# Designing a minibinder for a Pseudomonas glutathione S-transferase

The target is a glutathione S-transferase protein from Pseudomonas.

Target sequence, possibly one domain of the protein: MDQWIDWQATDLNKSWGYAFMSLVRHSVAHQDPDALAAGCRQWNRHMEILDRQLDATGAYVSGSEFSLADIPIGLSVNRWFETPLSHPDFPAVKAYYERLSERPGYRLHGRNGTP

Starting binder: DEKEIEKEIEKIFKEFKKFGLFDEDEVEKKYKKFKKASTDYEAIQKFAKELFKVFEKALKKKKYKKKDREELIEIFEKLFFILEAVMAFILAKQ

Predicted starting complex, target first:
């Protein structure tokens, strides 16, 4: 559980910054096409790691049952889906997003229509 | 927006007091710690992890009724939404 929280807060969160600033905030400082492509590629590489983990567990990030680690991870999944980059087909991540959406707290605070 | 976020965090910490996670002194200490940490990514990350461990320990040791447990988890989801938004904002400025 701590591994996934640490990974989310460091590696995953550092991977989306350029793409988010370019595609969501439209920052003039973040419009270099090569940097944007690299940022999107790096973000998608981290989302692929998550997809493999969720495929292995079949349900939630730490195993078959919801844990507190799914709270920060679920927020990161929503940011990825709500940001207009190219989204590879990550079926375990997509299923996870819908599974979390069955929870009222996630519908209210996590998947709230904003990146 | 900054003032609104701070008000929401203070409100959440007062709810944690209601559930027995914090006493009155701890509410004030954690709120001040949040305000100091909210401009530095490593500080806010460490603060979030500290809160995560407090919440995890409380759920394991304290006997909440099912309704109260579910309500507390939902409050924690709101808290982490705010903390992640602050982390995202700090990272985006770097």

All structures and binding effects here are computed rather than measured, so they may be mistaken.

## Trial 1: F52→N

F52, on the binder's third helix, rests against the target's M1, I5, L68 and A69. Here's what F52→N does to this binder: it sharply lowers predicted affinity.

The variant cannot be placed on the target with confidence. A small polar amide is probably a poor replacement for an aromatic ring on such a greasy patch. The starting design remains the baseline.

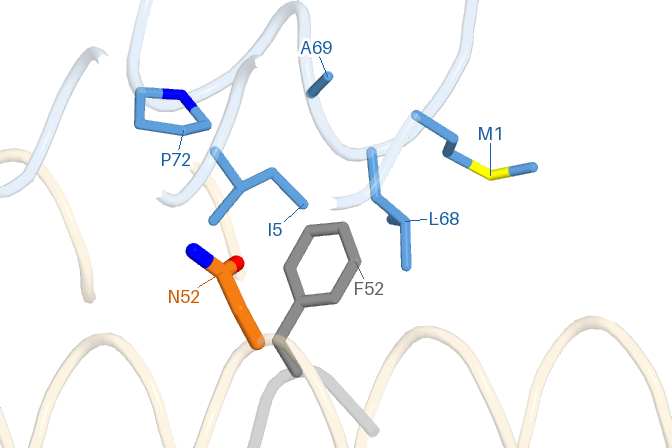
F52→N, with the old side chain in gray, the new one in orange, and target residues M1, I5, L68, A69 and P72 in blue. Each close-up shows one of several predicted models, with close polar atoms joined by dashes; some don't hold up in repeat predictions, and the text doesn't count them.

## Trial 2: L91→E

L91, on the binder's fourth helix, leans on the target's W16. In the prediction, the L91→E variant looks like a worse binder than the baseline.

Glutamate only grazes target residues W16, G17 and M21, and the binder's E74 loses contact with the target's G105. A charged group likely covers tryptophan less well than leucine does, and L91 stays.

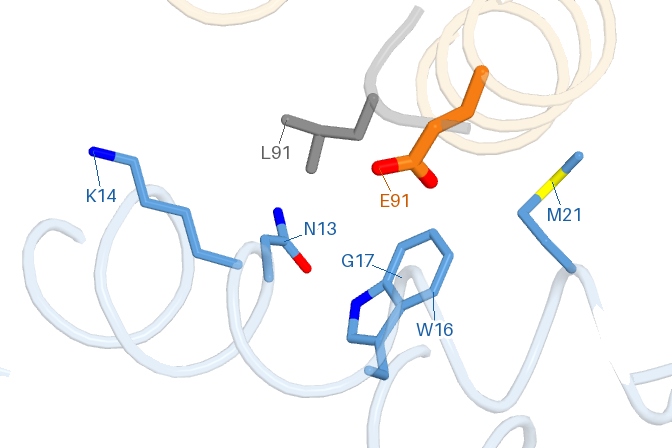
L91→E beside target residues W16, G17 and M21.

## Trial 3: Q45→Y

The binder's Q45, on helix 3, touches the target's A9. Now, when it comes to Q45→Y, predicted binding stays about where it was.

Tyrosine keeps that contact and adds a hydrogen bond to the target's D6. The new bond may do little more than replace one to water. The baseline keeps Q45.

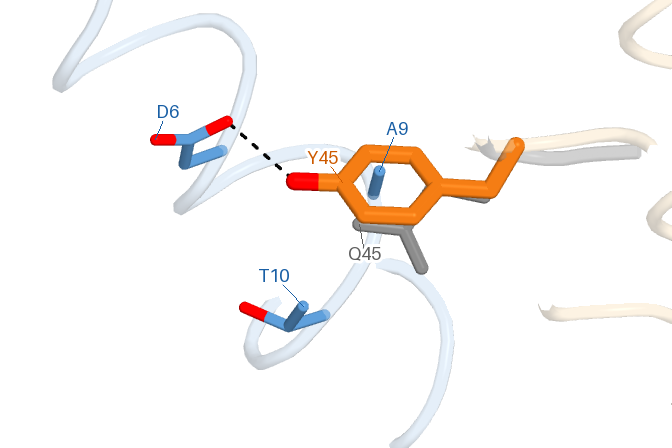
Q45→Y with target residues D6, A9 and T10.

## Trial 4: F81→K

F81, on binder helix 4, lies against the target's L75, H109 and N112. Here's what F81→K does: it greatly raises predicted affinity.

Lysine still touches L75 and H109, and it hydrogen-bonds to the target's N112 and T114 and to the backbone of G110 and T114. Its carbon chain seems to supply the packing while its amine satisfies polar groups that a phenyl ring cannot. Elsewhere, the binder's Y41 and Q45 shift from the target's A9 to N13. F81→K joins the baseline.

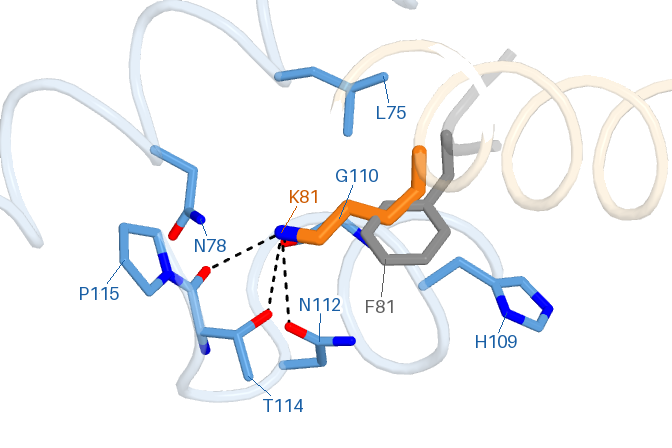
F81→K among target residues L75, H109, G110, N112 and T114.

## Trial 5: I73→L, E74→F and L91→I

These substitutions all sit on binder helix 4. I73 skims the target around L68 and I71, E74 touches the target's G105, and L91 meets its W16 and M21. The combined variant looks like a worse binder than the baseline, as modelled.

L73 remains marginal, I91 keeps the same partners, and F74 spreads over the target's P104, G105, L108 and H109. The binder's L59 loses the target's L68, while its F76 gains it. These contacts don't clearly explain the decline, and no single substitution can be blamed. None is kept.

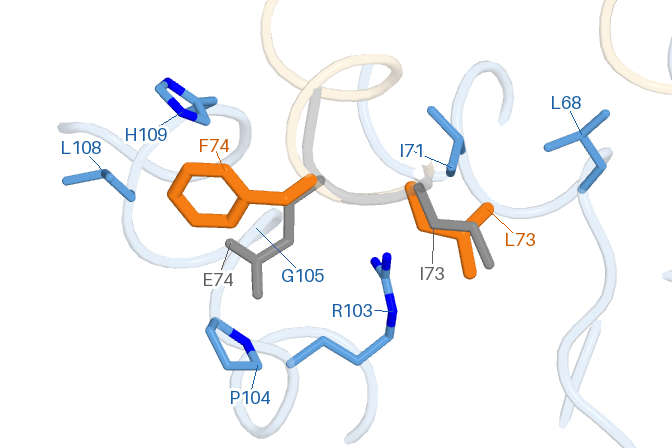
E74→F and I73→L near target residues L68, I71, P104, G105, L108 and H109.

## Trial 6: K49→F

K49, on binder helix 3, forms a salt bridge with the target's D6. When it comes to K49→F, predicted binding gets much worse.

The ring touches the target's I5 and D6, and the binder's Q45 loses contact with the target's N13. The likely cost is that D6 trades a positive partner for a nonpolar neighbor. K49 stays.

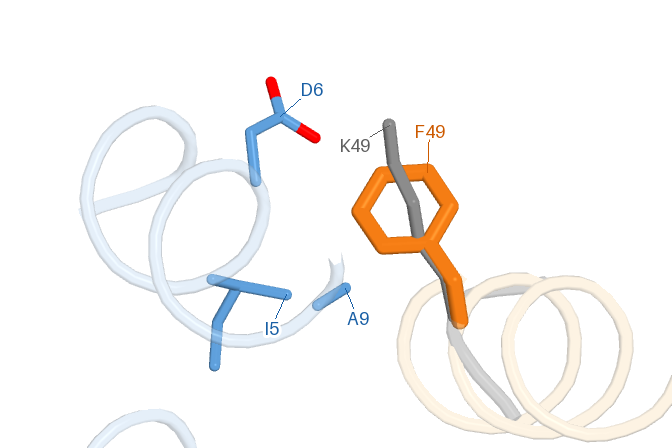
K49→F with target residues I5, D6 and A9.

## Trial 7: Y41→F

Y41, on binder helix 3, hydrogen-bonds to the backbone of the target's N13. Here's what Y41→F does to this binder: it raises computed affinity.

Without its hydroxyl, the ring settles against the target's N13 and W16, and the binder's M87 also reaches W16. Nonpolar packing here appears to be worth more than the hydrogen bond. The baseline now carries Y41→F and F81→K.

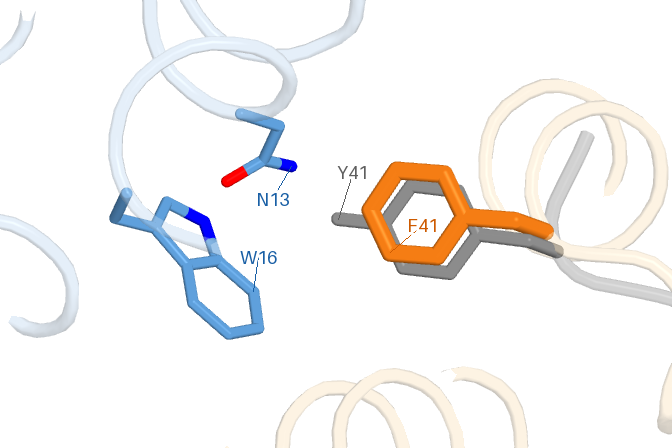
Y41→F beside target residues N13 and W16.

## Trial 8: F80→M, E84→S and A85→Q

On binder helix 4, F80 touches the target's P72. E84 rests on the target's L75 and bonds through its own backbone to the target's R79, which the binder's A85 only brushes. This triple variant is predicted to be a better binder than the baseline.

M80 now meets the target's I71. S84 keeps the backbone bond and adds a side-chain hydrogen bond to R79, while Q85 bonds to the backbone of the target's P115. The new polar contacts may help, but their effects can't be separated from the repacking. All three substitutions enter the baseline.

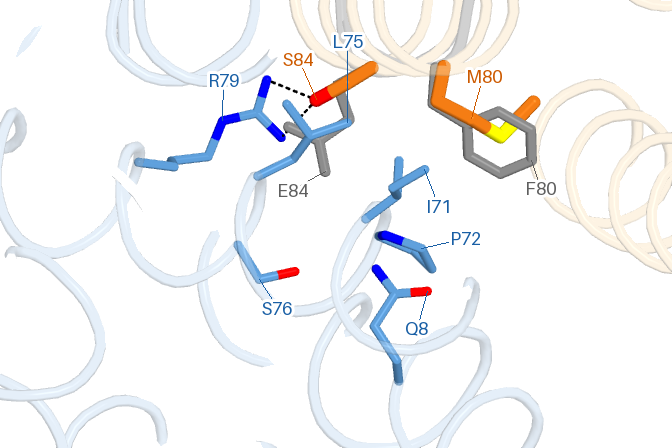
E84→S and F80→M with target residues I71, P72, L75 and R79.

## Trial 9: E74→Q

The binder's E74 sits against the target's G105. Now, when it comes to E74→Q, modelled binding holds about level.

Glutamine makes the same contact, which suggests that the negative charge matters little here. The baseline keeps E74.

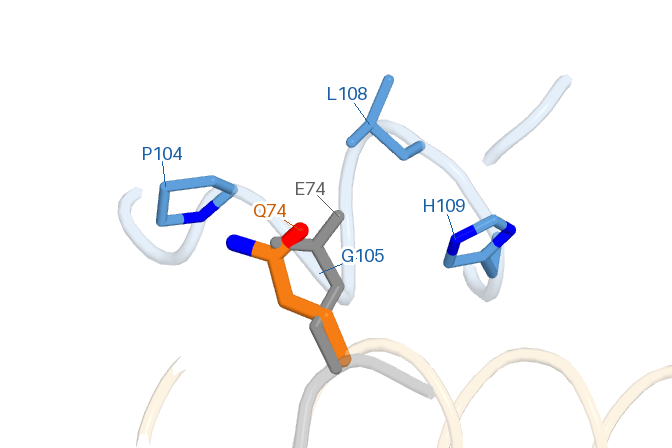
E74→Q near target residues P104, G105, L108 and H109.

## Trial 10: F52→N, F55→Y and L83→R

On binder helix 3, F52 covers the target's I5, L68, A69 and P72, and F55 also touches L68. L83, on binder helix 4, has no stable target contact. Here's what these substitutions do together: they lower predicted affinity steeply.

None of the new side chains holds on to the target, and the binder's F41 and Q45 lose the target's W16 and N13, respectively. Given trial 1, F52→N could account for the drop, though the other two may contribute. The set is discarded.

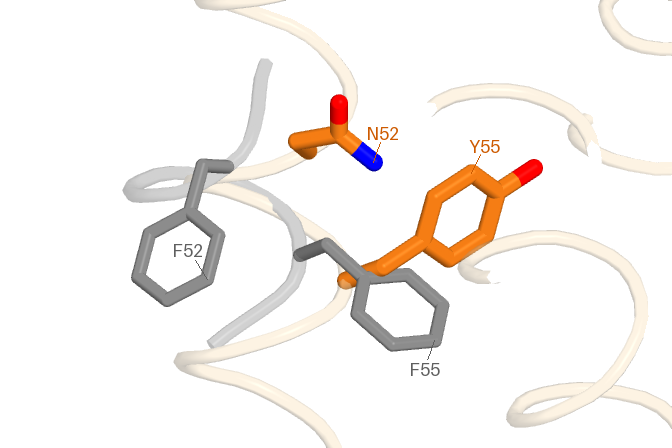
F52→N and F55→Y, with the old binder laid onto the new pose and no target residue near enough to draw.

## Trial 11: A88→V

A88, on binder helix 4, nestles against the target's W16 and F20. The modelled A88→V variant looks like neither a better nor a worse binder than the baseline.

Valine also reaches the target's R25, but the binder's K81 and S84 lose hydrogen bonds to the target's T114 and R79, respectively. Gains and losses may cancel, and A88 stays.

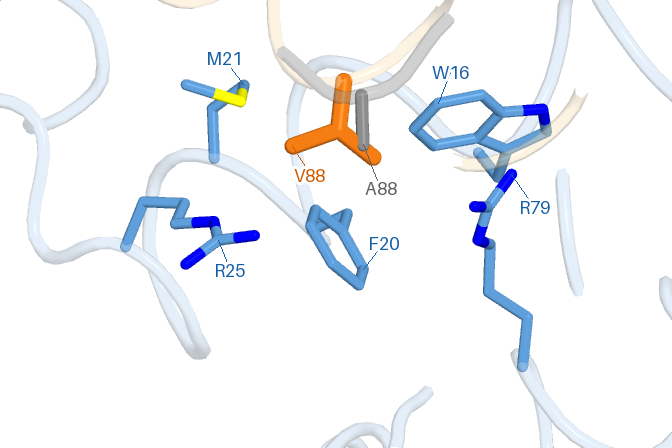
A88→V with target residues W16, F20, R25 and R79.

## Trial 12: A88→E

The same binder alanine, next to the target's W16 and F20, now becomes acidic. When it comes to A88→E, predicted binding stays roughly where it was.

Glutamate keeps those contacts and forms salt bridges with the target's R25 and R79. The binder's K81 swaps a hydrogen bond to the target's N112 for one to the P115 backbone, which the binder's Q85 releases. That reshuffle and the cost of stripping water from a charge may offset the bridges. The baseline is unchanged.

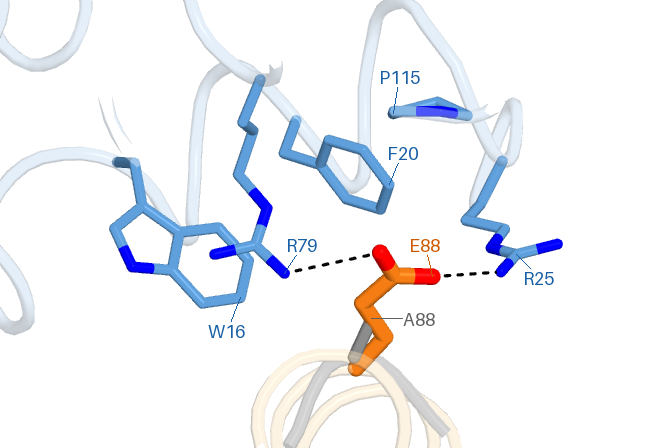
A88→E among target residues W16, F20, R25, R79 and P115.

## Trial 13: E77→N

E77, on binder helix 4, touches the target's I71 and G105 and forms a salt bridge with its R103. Here's what E77→N does: it cuts predicted affinity severely.

No reliable bound arrangement emerges, so there are no new contacts to read. Losing the negative charge opposite R103 is a plausible cause. E77 stays.

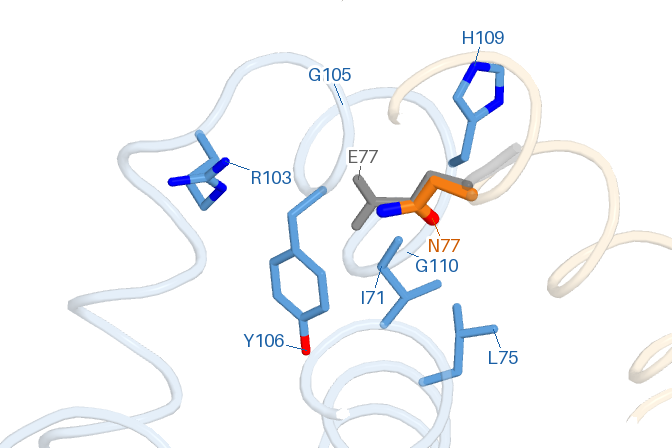
E77→N with target residues I71, R103 and G105.

## Trial 14: M87→A

In the current baseline, M87 on binder helix 4 only skims the target's N13 and W16. The M87→A variant is predicted to bind about as well as the baseline.

Alanine makes no lasting target contact. Elsewhere, the binder's K53 gains a salt bridge with the target's D6, and the binder's Q45 loses its bond to the target's A9 backbone. The methionine seems to contribute little, but the substitution is not adopted.

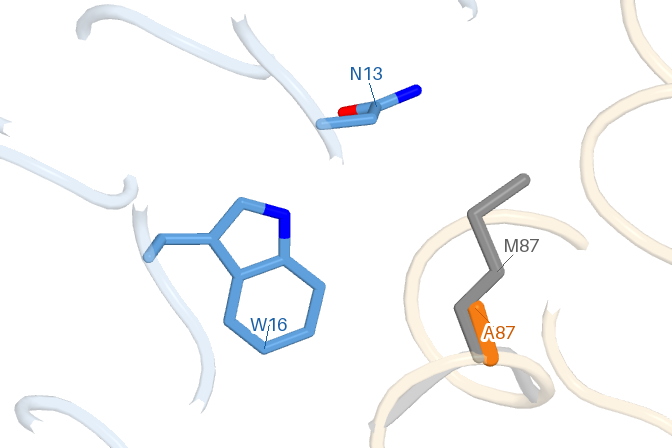
M87→A near target residues N13 and W16.

## Trial 15: E74→L

The binder's E74, which touches the target's G105, now becomes nonpolar. With E74→L, computed binding stays about the same.

Leucine only brushes the target's G105, L108 and H109. Together with trial 9, this suggests a tolerant position at the edge of the interface. E74 remains.

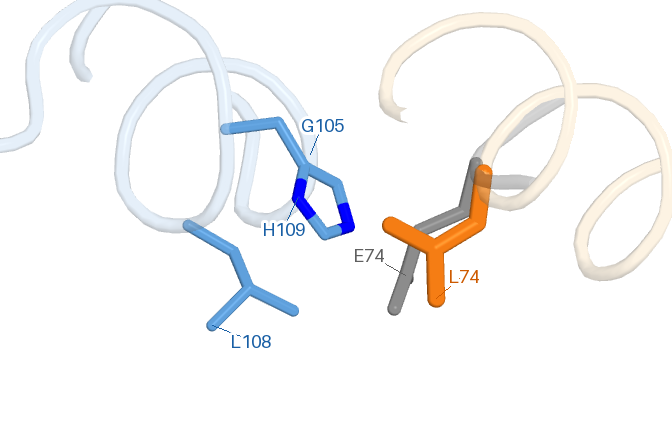
E74→L beside target residues G105, L108 and H109.

## Trial 16: E77→D

The binder's E77 pairs with the target's R103 and lies against its I71 and G105. Here's what E77→D does: it leaves predicted affinity essentially unchanged.

Aspartate keeps the salt bridge and the packing, and also touches the target's H109. It is about the size of the asparagine in trial 13, so charge rather than length appears to be what counts. The baseline keeps E77.

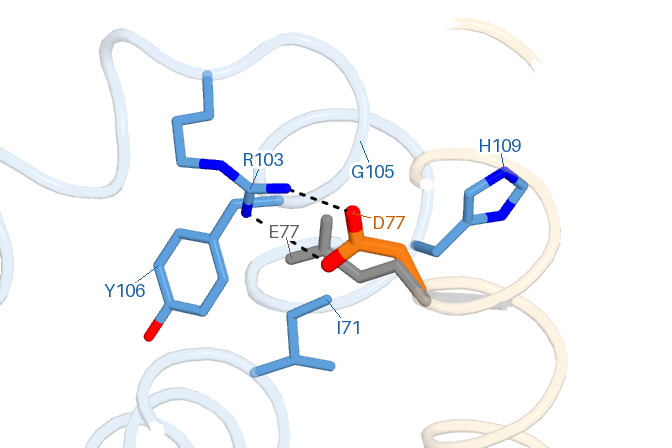
E77→D with target residues I71, R103, G105 and H109.

## Trial 17: E42→T

E42, on binder helix 3, has no consistent contact with the target. In the prediction, the E42→T variant looks neither better nor worse than the baseline.

Threonine doesn't engage the target either, which probably explains the result. It is not carried forward.

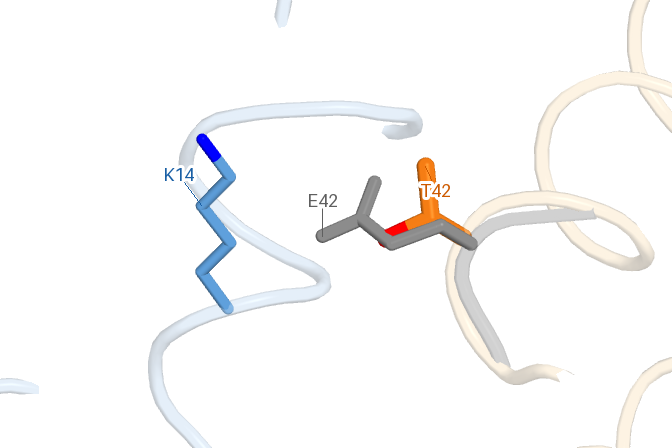
E42→T with target residue K14.

## The resulting design

The best design comes from trial 8 and carries Y41→F, F80→M, F81→K, E84→S and A85→Q. It is predicted to bind far better than the starting design, with a confidently modelled interface.

Final binder: DEKEIEKEIEKIFKEFKKFGLFDEDEVEKKYKKFKKASTDFEAIQKFAKELFKVFEKALKKKKYKKKDREELIEIFEKLMKILSQVMAFILAKQ

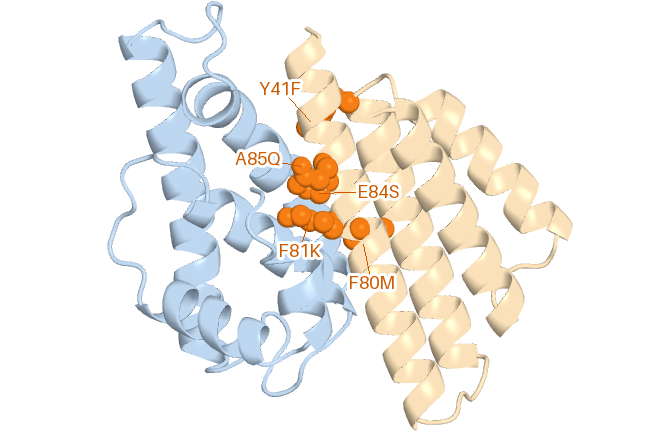
The whole final complex, with the target in pale blue, the binder in pale orange, and side chains that differ from the start as orange spheres.

## What this target wants from a binder

The predictions favor a binder whose third and fourth helices cover two nonpolar patches. Binder F52 sits on the target's I5, L68, A69 and P72, with binder F55 and L59 adding to the cover of L68. Binder F41, A88 and L91 gather around the target's W16, where phenylalanine is preferred to tyrosine at position 41.

They also favor well-placed charges on the binder: lysine at 49 for the target's D6, either acid at 77 for its R103, and lysine at 81 to hydrogen-bond with its G110, N112 and T114. Binder M80, S84 and Q85 are favored as a set. Positions 42, 45, 74, 87 and 88 accept the single substitutions tried without predicted gain, even when new bonds appear.

The predictions argue against a small polar residue at 52, an acid at 91, and removing the charge at 49 or 77.